The target is a STAS/SEC14 domain-containing protein from an unclassified Colwellia.

Target sequence: MKHQLSFATVNVLSDGIAEIIITEGIEVSMEMLDEFDAFLSQHLSDHFALLINKVHSYNYTFEAKMTMASHENLIAIAVIVYKEADKKIINDVMALRAIDDWNLKTFSALELGWQQGYDWLQTELDLLVI

Starting minibinder: PPSAEEVASMTFEELAEMIERMIERLEREYAEDNSEGGKEQFERKKRRLRRYFAFRLRRQRKKAQ

The two are predicted to dock like this:
Amino acid sequence: MKHQLSFATVNVLSDGIAEIIITEGIEVSMEMLDEFDAFLSQHLSDHFALLINKVHSYNYTFEAKMTMASHENLIAIAVIVYKEADKKIINDVMALRAIDDWNLKTFSALELGWQQGYDWLQTELDLLVI
Amino acid sequence: PPSAEEVASMTFEELAEMIERMIERLEREYAEDNSEGGKEQFERKKRRLRRYFAFRLRRQRKKAQ
Repeated sequence: MKHQLSFATVNVLSDGIAEIIITEGIEVSMEMLDEFDAFLSQHLSDHFALLINKVHSYNYTFEAKMTMASHENLIAIAVIVYKEADKKIINDVMALRAIDDWNLKTFSALELGWQQGYDWLQTELDLLVI
Repeated sequence: PPSAEEVASMTFEELAEMIERMIERLEREYAEDNSEGGKEQFERKKRRLRRYFAFRLRRQRKKAQ
């Protein structure tokens, strides 16, 4: 089911997986992250995973980069990348959050990256249940 | 703003000091905004910063075990 936030479209793909597509040109702020976090708490299961679809170009404030994805019950993050610049942004964020030990993988959209990412997220959630 | 390397290498005390300085800056930014919306936004940002600090503390404790 597609849901519209102020800065992004969110698709609930299963009980534990949400896809977020941030609007072109957005600078993600702490307020926007609060909106997304409230959505996640209302619509997803206790343990969950995120599919970050970087089809559009966007940025983060420093405070947003610092505070995003700070849920103990966030099990895995799949990032679908479309261009080289996306990789650099992701690497910069991962360096900032290195101590936080995110379970994060990137997948190239050039071939079956979206499906590979989704399948990996499902596997990570299934391992937790077992 | 500090570099990713600087943040990643911070001790708990250094991180706590950074978070507190960020909250103090927010308090000054919102000092002139007495509206209900302004007060609510300040409190939300403060809560988010403190939640991040707690999250990182738990992650570092897990790694130390």

Every structure here, and every gain, loss or tie, is a computational estimate rather than a measurement.

Does P1N+A4S+R44A+F55Y weaken predicted binding? The binder's P1 touches target F62, A4 in its first helix meets A95 and L96, and in its third helix R44 grazes D34 while F55 lies against S70, H71, E72 and D100. No, binding is predicted to strengthen, and this variant becomes the reference. S4 adds hydrogen bonds to target D92, plausibly anchoring the first helix, while the other positions keep their partners. No single change can be credited.

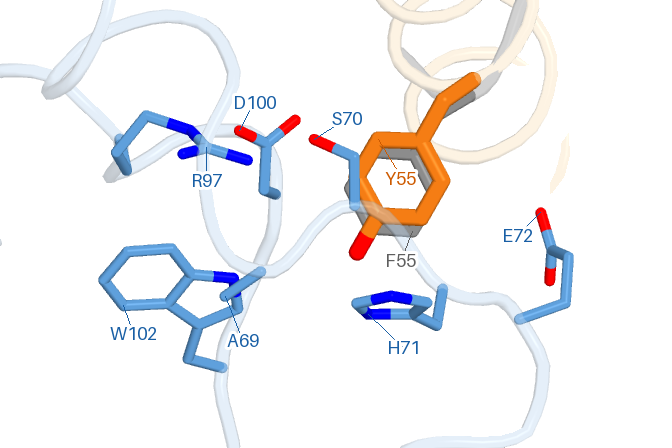
F55Y beside target S70, H71, E72 and D100, with the old side chain gray, the new one orange and target residues blue. Here and below, any dashes link polar atoms that lie close in one sampled model; the text follows the consensus of the predictions, so the two can differ.

What happens to binding with L26Y+Q41R+L57T? The binder's L26, in the second helix, and L57 have no steady target contact, and Q41 only brushes target E31. It likely goes up, making this the new reference. Y26 reaches target M30 and hydrogen-bonds to E63. A ring tipped with a hydroxyl suits that greasy and acidic pair, perhaps outweighing a lost salt bridge from binder K62 to target E72.

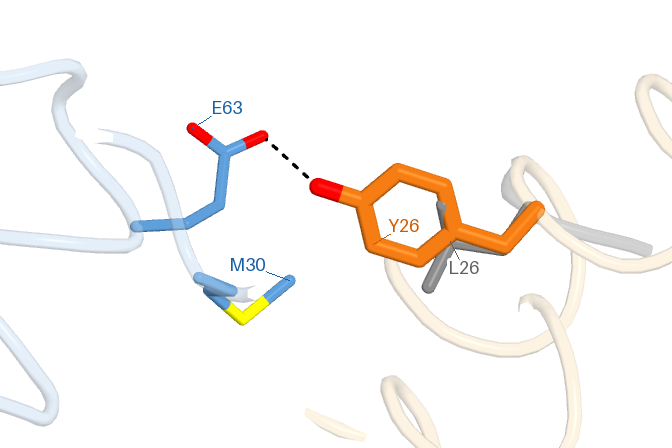
L26Y with target M30 and E63.

Would V7I+I19Y+L49Y+Y55H make the complex more or less stable? Binder V7 meets target F62 and L96, I19 grazes M66, L49 touches M30, and Y55 lies along the S70 loop. Far less stable, by prediction, so the reference stays. No reliable bound arrangement emerges, leaving no contacts to explain why.

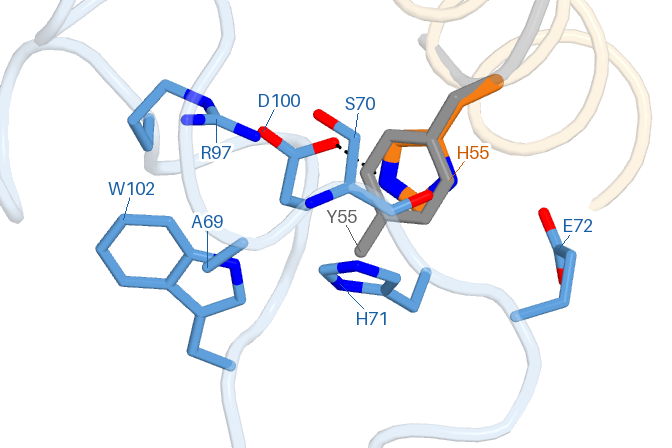
Y55H near target S70, E72 and D100.

With S4G+Y55W+R58Q, does the binder become less sticky? Its S4 bonds to target D92, Y55 touches S70, E72 and D100, and R58 forms a salt bridge with E72. Yes, it is predicted to be less sticky. Glycine gives up the D92 bonds, and both W55 and the uncharged Q58 largely let go of target E72. Either loss could matter.

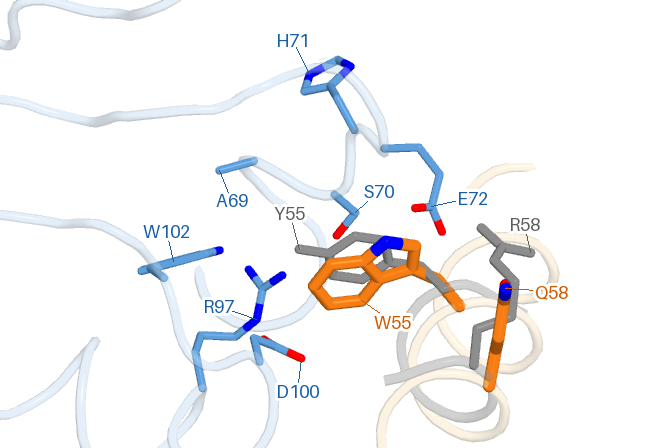
Y55W+R58Q near target S70, E72 and D100.

Does S4A+R51H+Y52K make a weaker binder? Its S4 holds target D92, R51 skims D37, and Y52 rests against M66, T67 and R97. Yes, much weaker in the model. K52 gains a salt bridge to target D37 but leaves M66 and R97, and the D92 bonds vanish. One new charge pair apparently cannot replace a broad ring and a hydroxyl anchor.

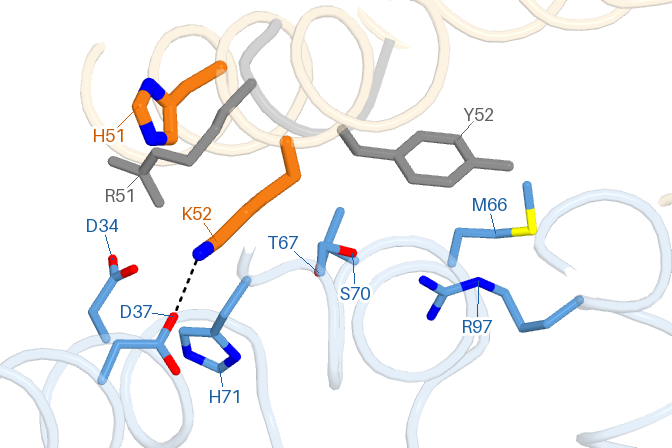
Y52K+R51H with target D37, M66, T67 and R97.

How does binding respond to L49I+R51S+Y55H+R59Y? Along the binder's third helix, L49 touches target M30, R51 skims D37, Y55 meets the S70 loop, and R59 bonds to the D100 backbone. It likely falls sharply, with no dependable docking. Y55H has now appeared in two such variants, which makes it a suspect without isolating it.

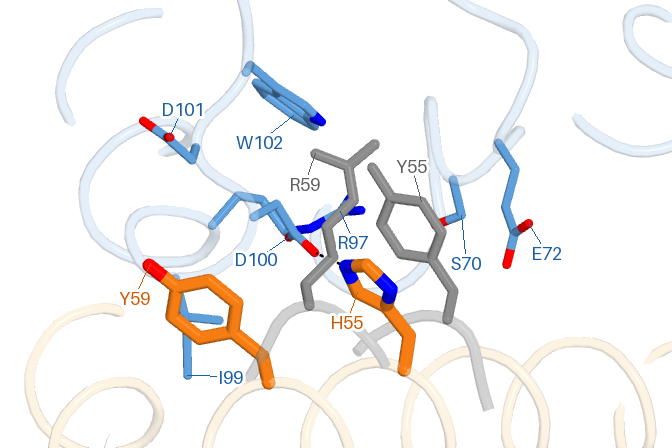
Y55H+R59Y near target S70, E72 and D100.

If A8I+Y52W+Q60E went in, would the complex be more or less stable? Binder A8 lightly touches target A95, L96, A98 and I99, Y52 covers M66, T67 and R97, and Q60 meets I99. Less stable, the model suggests. W52 bonds to the target's M66 backbone but loses R97. I8 presses against target A95 and L96 while S4 loses D92, so the added bulk may shift the first helix.

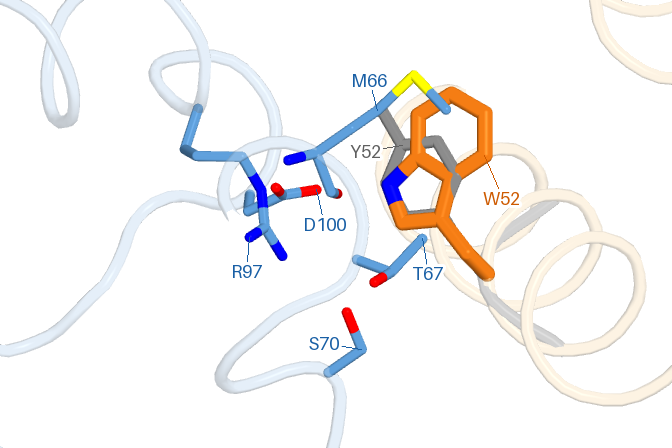
Y52W with target M66, T67 and R97.

Is the binder less sticky with A8V+I19W+R58K+R59D? Its A8 and I19 make only glancing contacts, while R58 pairs with target E72 and R59 bonds to D100. Yes, far less sticky by prediction, and no convincing complex forms. Placing aspartate near the target's acidic D100 and D101 could cause repulsion, though there are no contacts to confirm it.

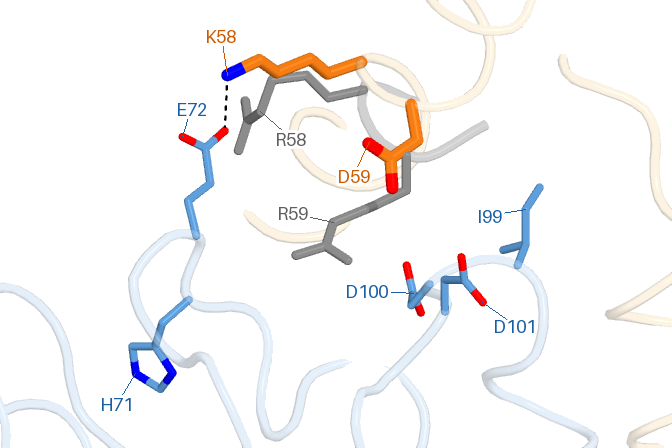
R59D+R58K near target E72, D100 and D101.

Does A8L+R48M+Y55Q weaken binding? Binder A8 skims the target around L96 and Y55 meets the S70 loop. R48 forms salt bridges with target D34 and D37, bonds to the L33 and T67 backbones, and touches M30. Yes, predicted binding is far weaker, with no trustworthy placement. Methionine offers neither arginine's charge nor its hydrogen bonds, a plausible cause.

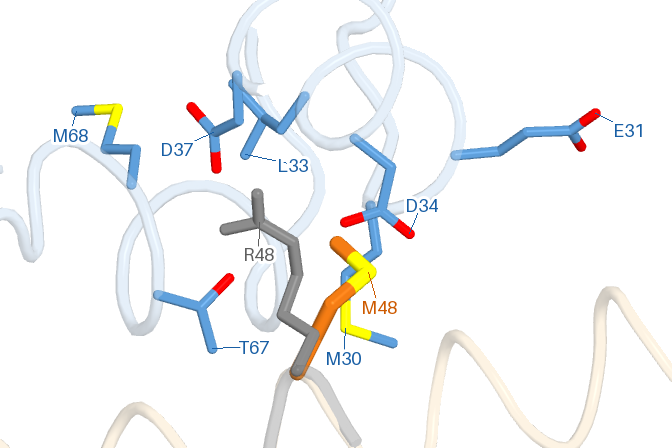
R48M, laid onto the reference's pose, near target L33, D34, D37 and T67.

What does S4A+R41E+A44T do to binding? Binder S4 bonds to target D92, while R41 and A44 hover at E31 and D34. It likely drops steeply. The D92 bonds disappear, E41 puts a negative charge beside target E31, and binder R48 slips off target T67. Repulsion and lost anchoring probably outweigh the new contacts of T44 with target E31 and D34.

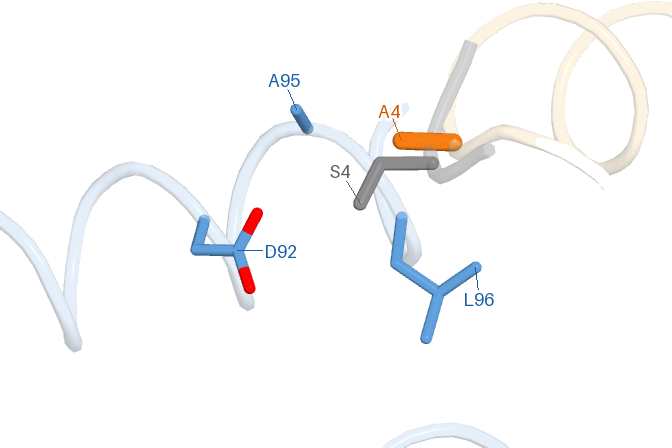
S4A with target D92, A95 and L96.

Would the complex be more or less stable with L49V+Y55R+R59I? Binder L49 touches target M30, Y55 meets S70, E72 and D100, and R59 bonds to the D100 backbone. About equally stable, as computed, so the reference stays. V49 keeps target M30, and I59 moves to I99. R55 bonds to the target's S70 backbone and pairs with D100 but nears the positive R97, so gains and costs may cancel.

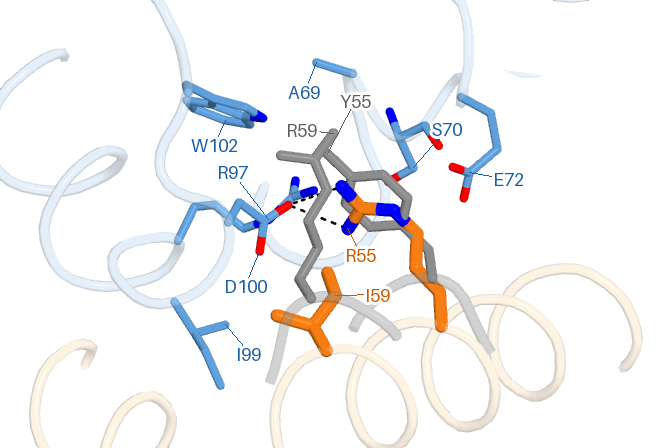
Y55R+R59I with target S70, R97, I99 and D100.

Does stickiness fall with Y26R+K45A+R59K? Binder Y26 spans target M30 and E63, K45 touches M30, and R59 bonds to D100. No, the variant is predicted to be about equally sticky and is not kept. R26 forms salt bridges with target E31 and E63, perhaps offsetting the reduced cover of M30 and the backbone bond that K59 fails to make.

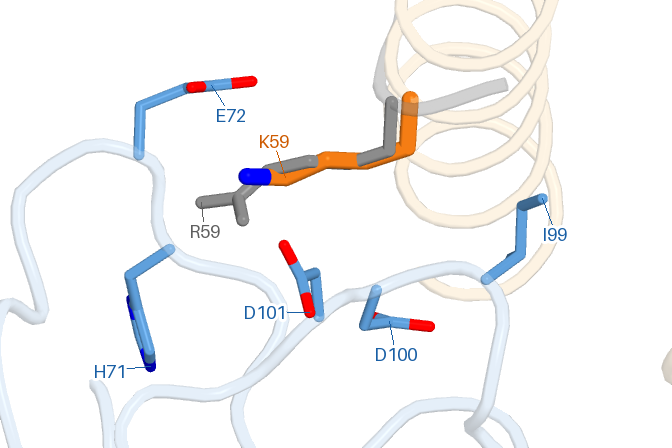
R59K beside target D100.

Is R25Y+Y26F+K45L a weaker binder? The reference's R25 has no steady partner, Y26 touches target M30 and bonds to E63, and K45 meets M30. Yes, much weaker by prediction. F26 and L45 still touch target M30, but the E63 hydrogen bond is gone. Removing a hydroxyl and two positive charges may suit this acidic area poorly, though the contacts hardly explain so large a drop.

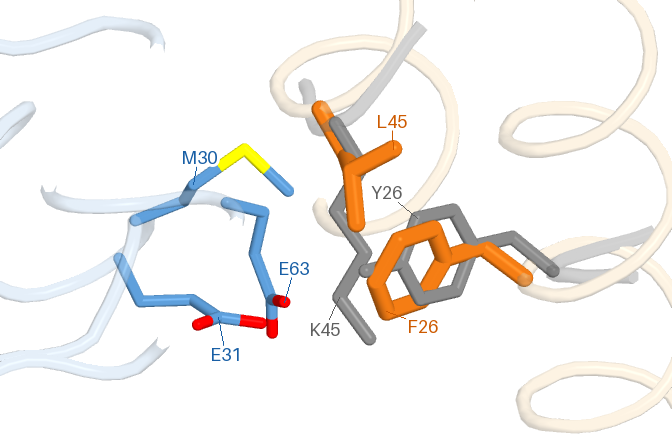
Y26F+K45L with target M30, E31 and E63.

What happens to binding with I19V+F42A+R59K? Binder I19 grazes target M66, F42 has no steady target contact, and R59 bonds to D100. It likely goes down. K59 lacks that bond, and binder L49 loses target M30. Since R59K was tolerated earlier, shrinking the other two side chains may instead loosen the binder's own fold.

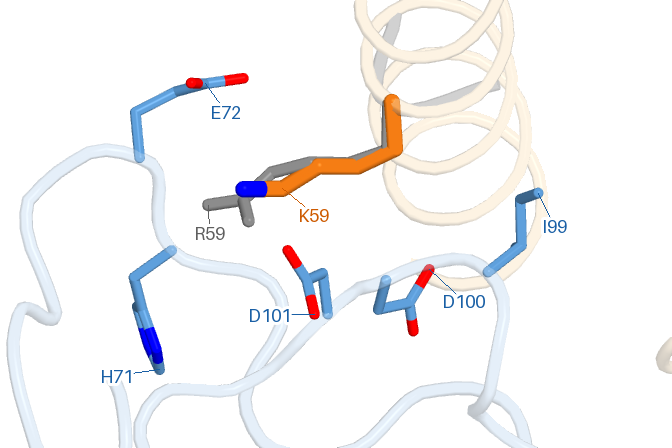
R59K near target I99, D100 and D101.

With A8E+A44Q+R48Y+R59M, is the complex more or less stable? Binder A8 and A44 touch the target lightly, R48 pairs with target D34 and D37, and R59 bonds to D100. Much less stable, the model says. Y48 and Q44 hydrogen-bond to those two aspartates, but the salt bridges from position 48 are gone, and binder S4 releases target D92. Neutral bonds seem a poor substitute for charge here.

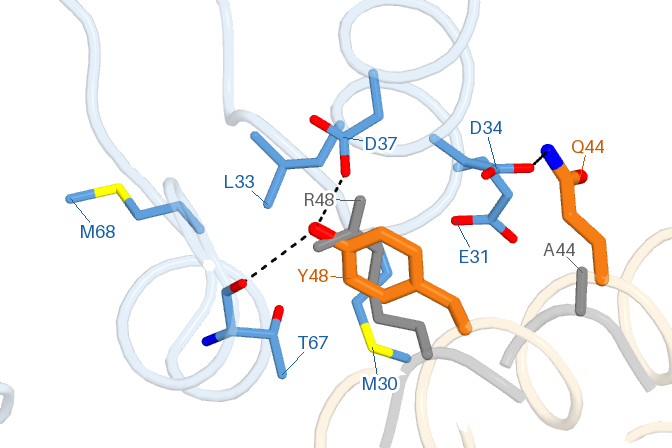
R48Y+A44Q with target D34, D37 and T67.

Does R48E+Y55A+R56M leave the binder less sticky? Its R48 holds target D34 and D37, Y55 lines the S70 loop, and R56 touches I99. Yes, far less sticky in the prediction, with no credible bound position. Glutamate would face two target aspartates and alanine would leave the loop uncovered, either of which could be costly.

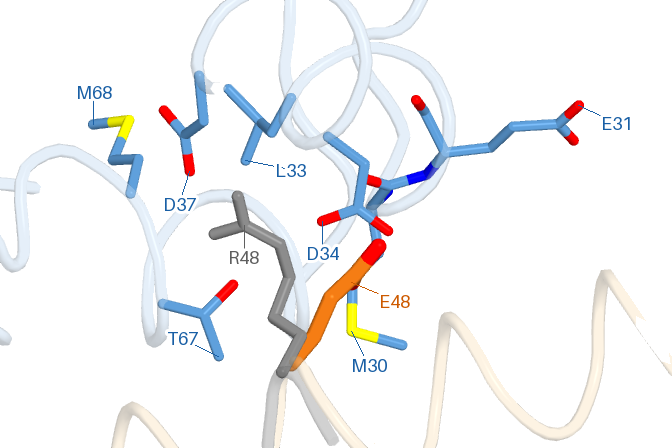
R48E, laid onto the reference's pose, near target D34 and D37.

Does A8G+R50Y+R59K weaken binding? Binder A8 skims the target around L96, R50 has no steady partner, and R59 bonds to D100. No, predicted binding is about unchanged, and the reference stays. G8 still grazes the target, Y50 finds no partner, and K59 touches D100 without the bond, which again seems dispensable.

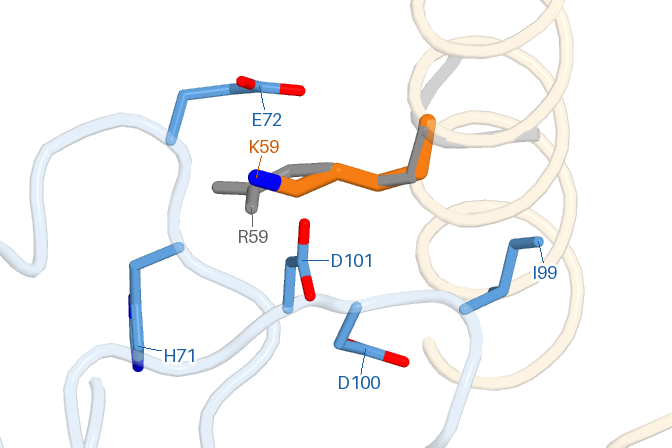
R59K next to target D100.

What becomes of binding with M18L+M22L+Q60V? In the binder's second helix, M18 touches target F62 and M66, and M22 touches M66. Farther along, Q60 meets target I99. It likely goes up, and this variant becomes the reference. L18 keeps target F62, L22 turns to E63, V60 stays on I99, and binder Y52 gains a hydrogen bond to target D100. That bond may help, as may less flexible side chains and a greasier partner for I99.

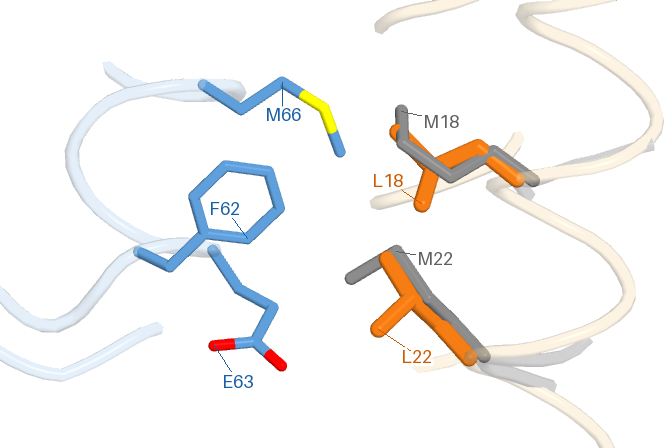
M22L+M18L with target F62, E63 and M66.

This last reference is the best design overall and is predicted to bind far better than the start. It carries P1N+A4S+R44A+F55Y, L26Y+Q41R+L57T and M18L+M22L+Q60V.

Final sequence: NPSSEEVASMTFEELAELIERLIERYEREYAEDNSEGGKERFEAKKRRLRRYFAYRTRRVRKKAQ

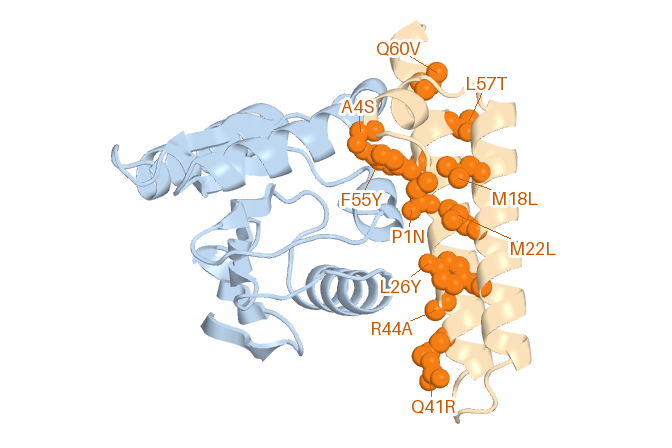
The final complex, with the target pale blue, the binder pale orange and side chains that differ from the start as orange spheres.

So what does this target want? Although no change was tested alone, the predictions favor arginine at binder position 48, facing target D34 and D37, and tyrosine at 52, spanning M66, T67, R97 and D100. They favor serine at 4 for target D92, and a side chain at 26 that can bond to E63, whether tyrosine or arginine. At 55, tyrosine suits the target's S70 loop and arginine appears tolerated, while R58 supplies a charge for E72. Modest hydrophobic side chains at 7, 18, 49 and 60 cover the target's F62, L96, M30 and I99, and position 59 accepts some variety.

The same predictions argue against replacing the binder's R48 or Y52, removing the hydroxyl at 4, enlarging position 8, putting histidine at 55, or bringing acidic side chains up to the target's acidic patches.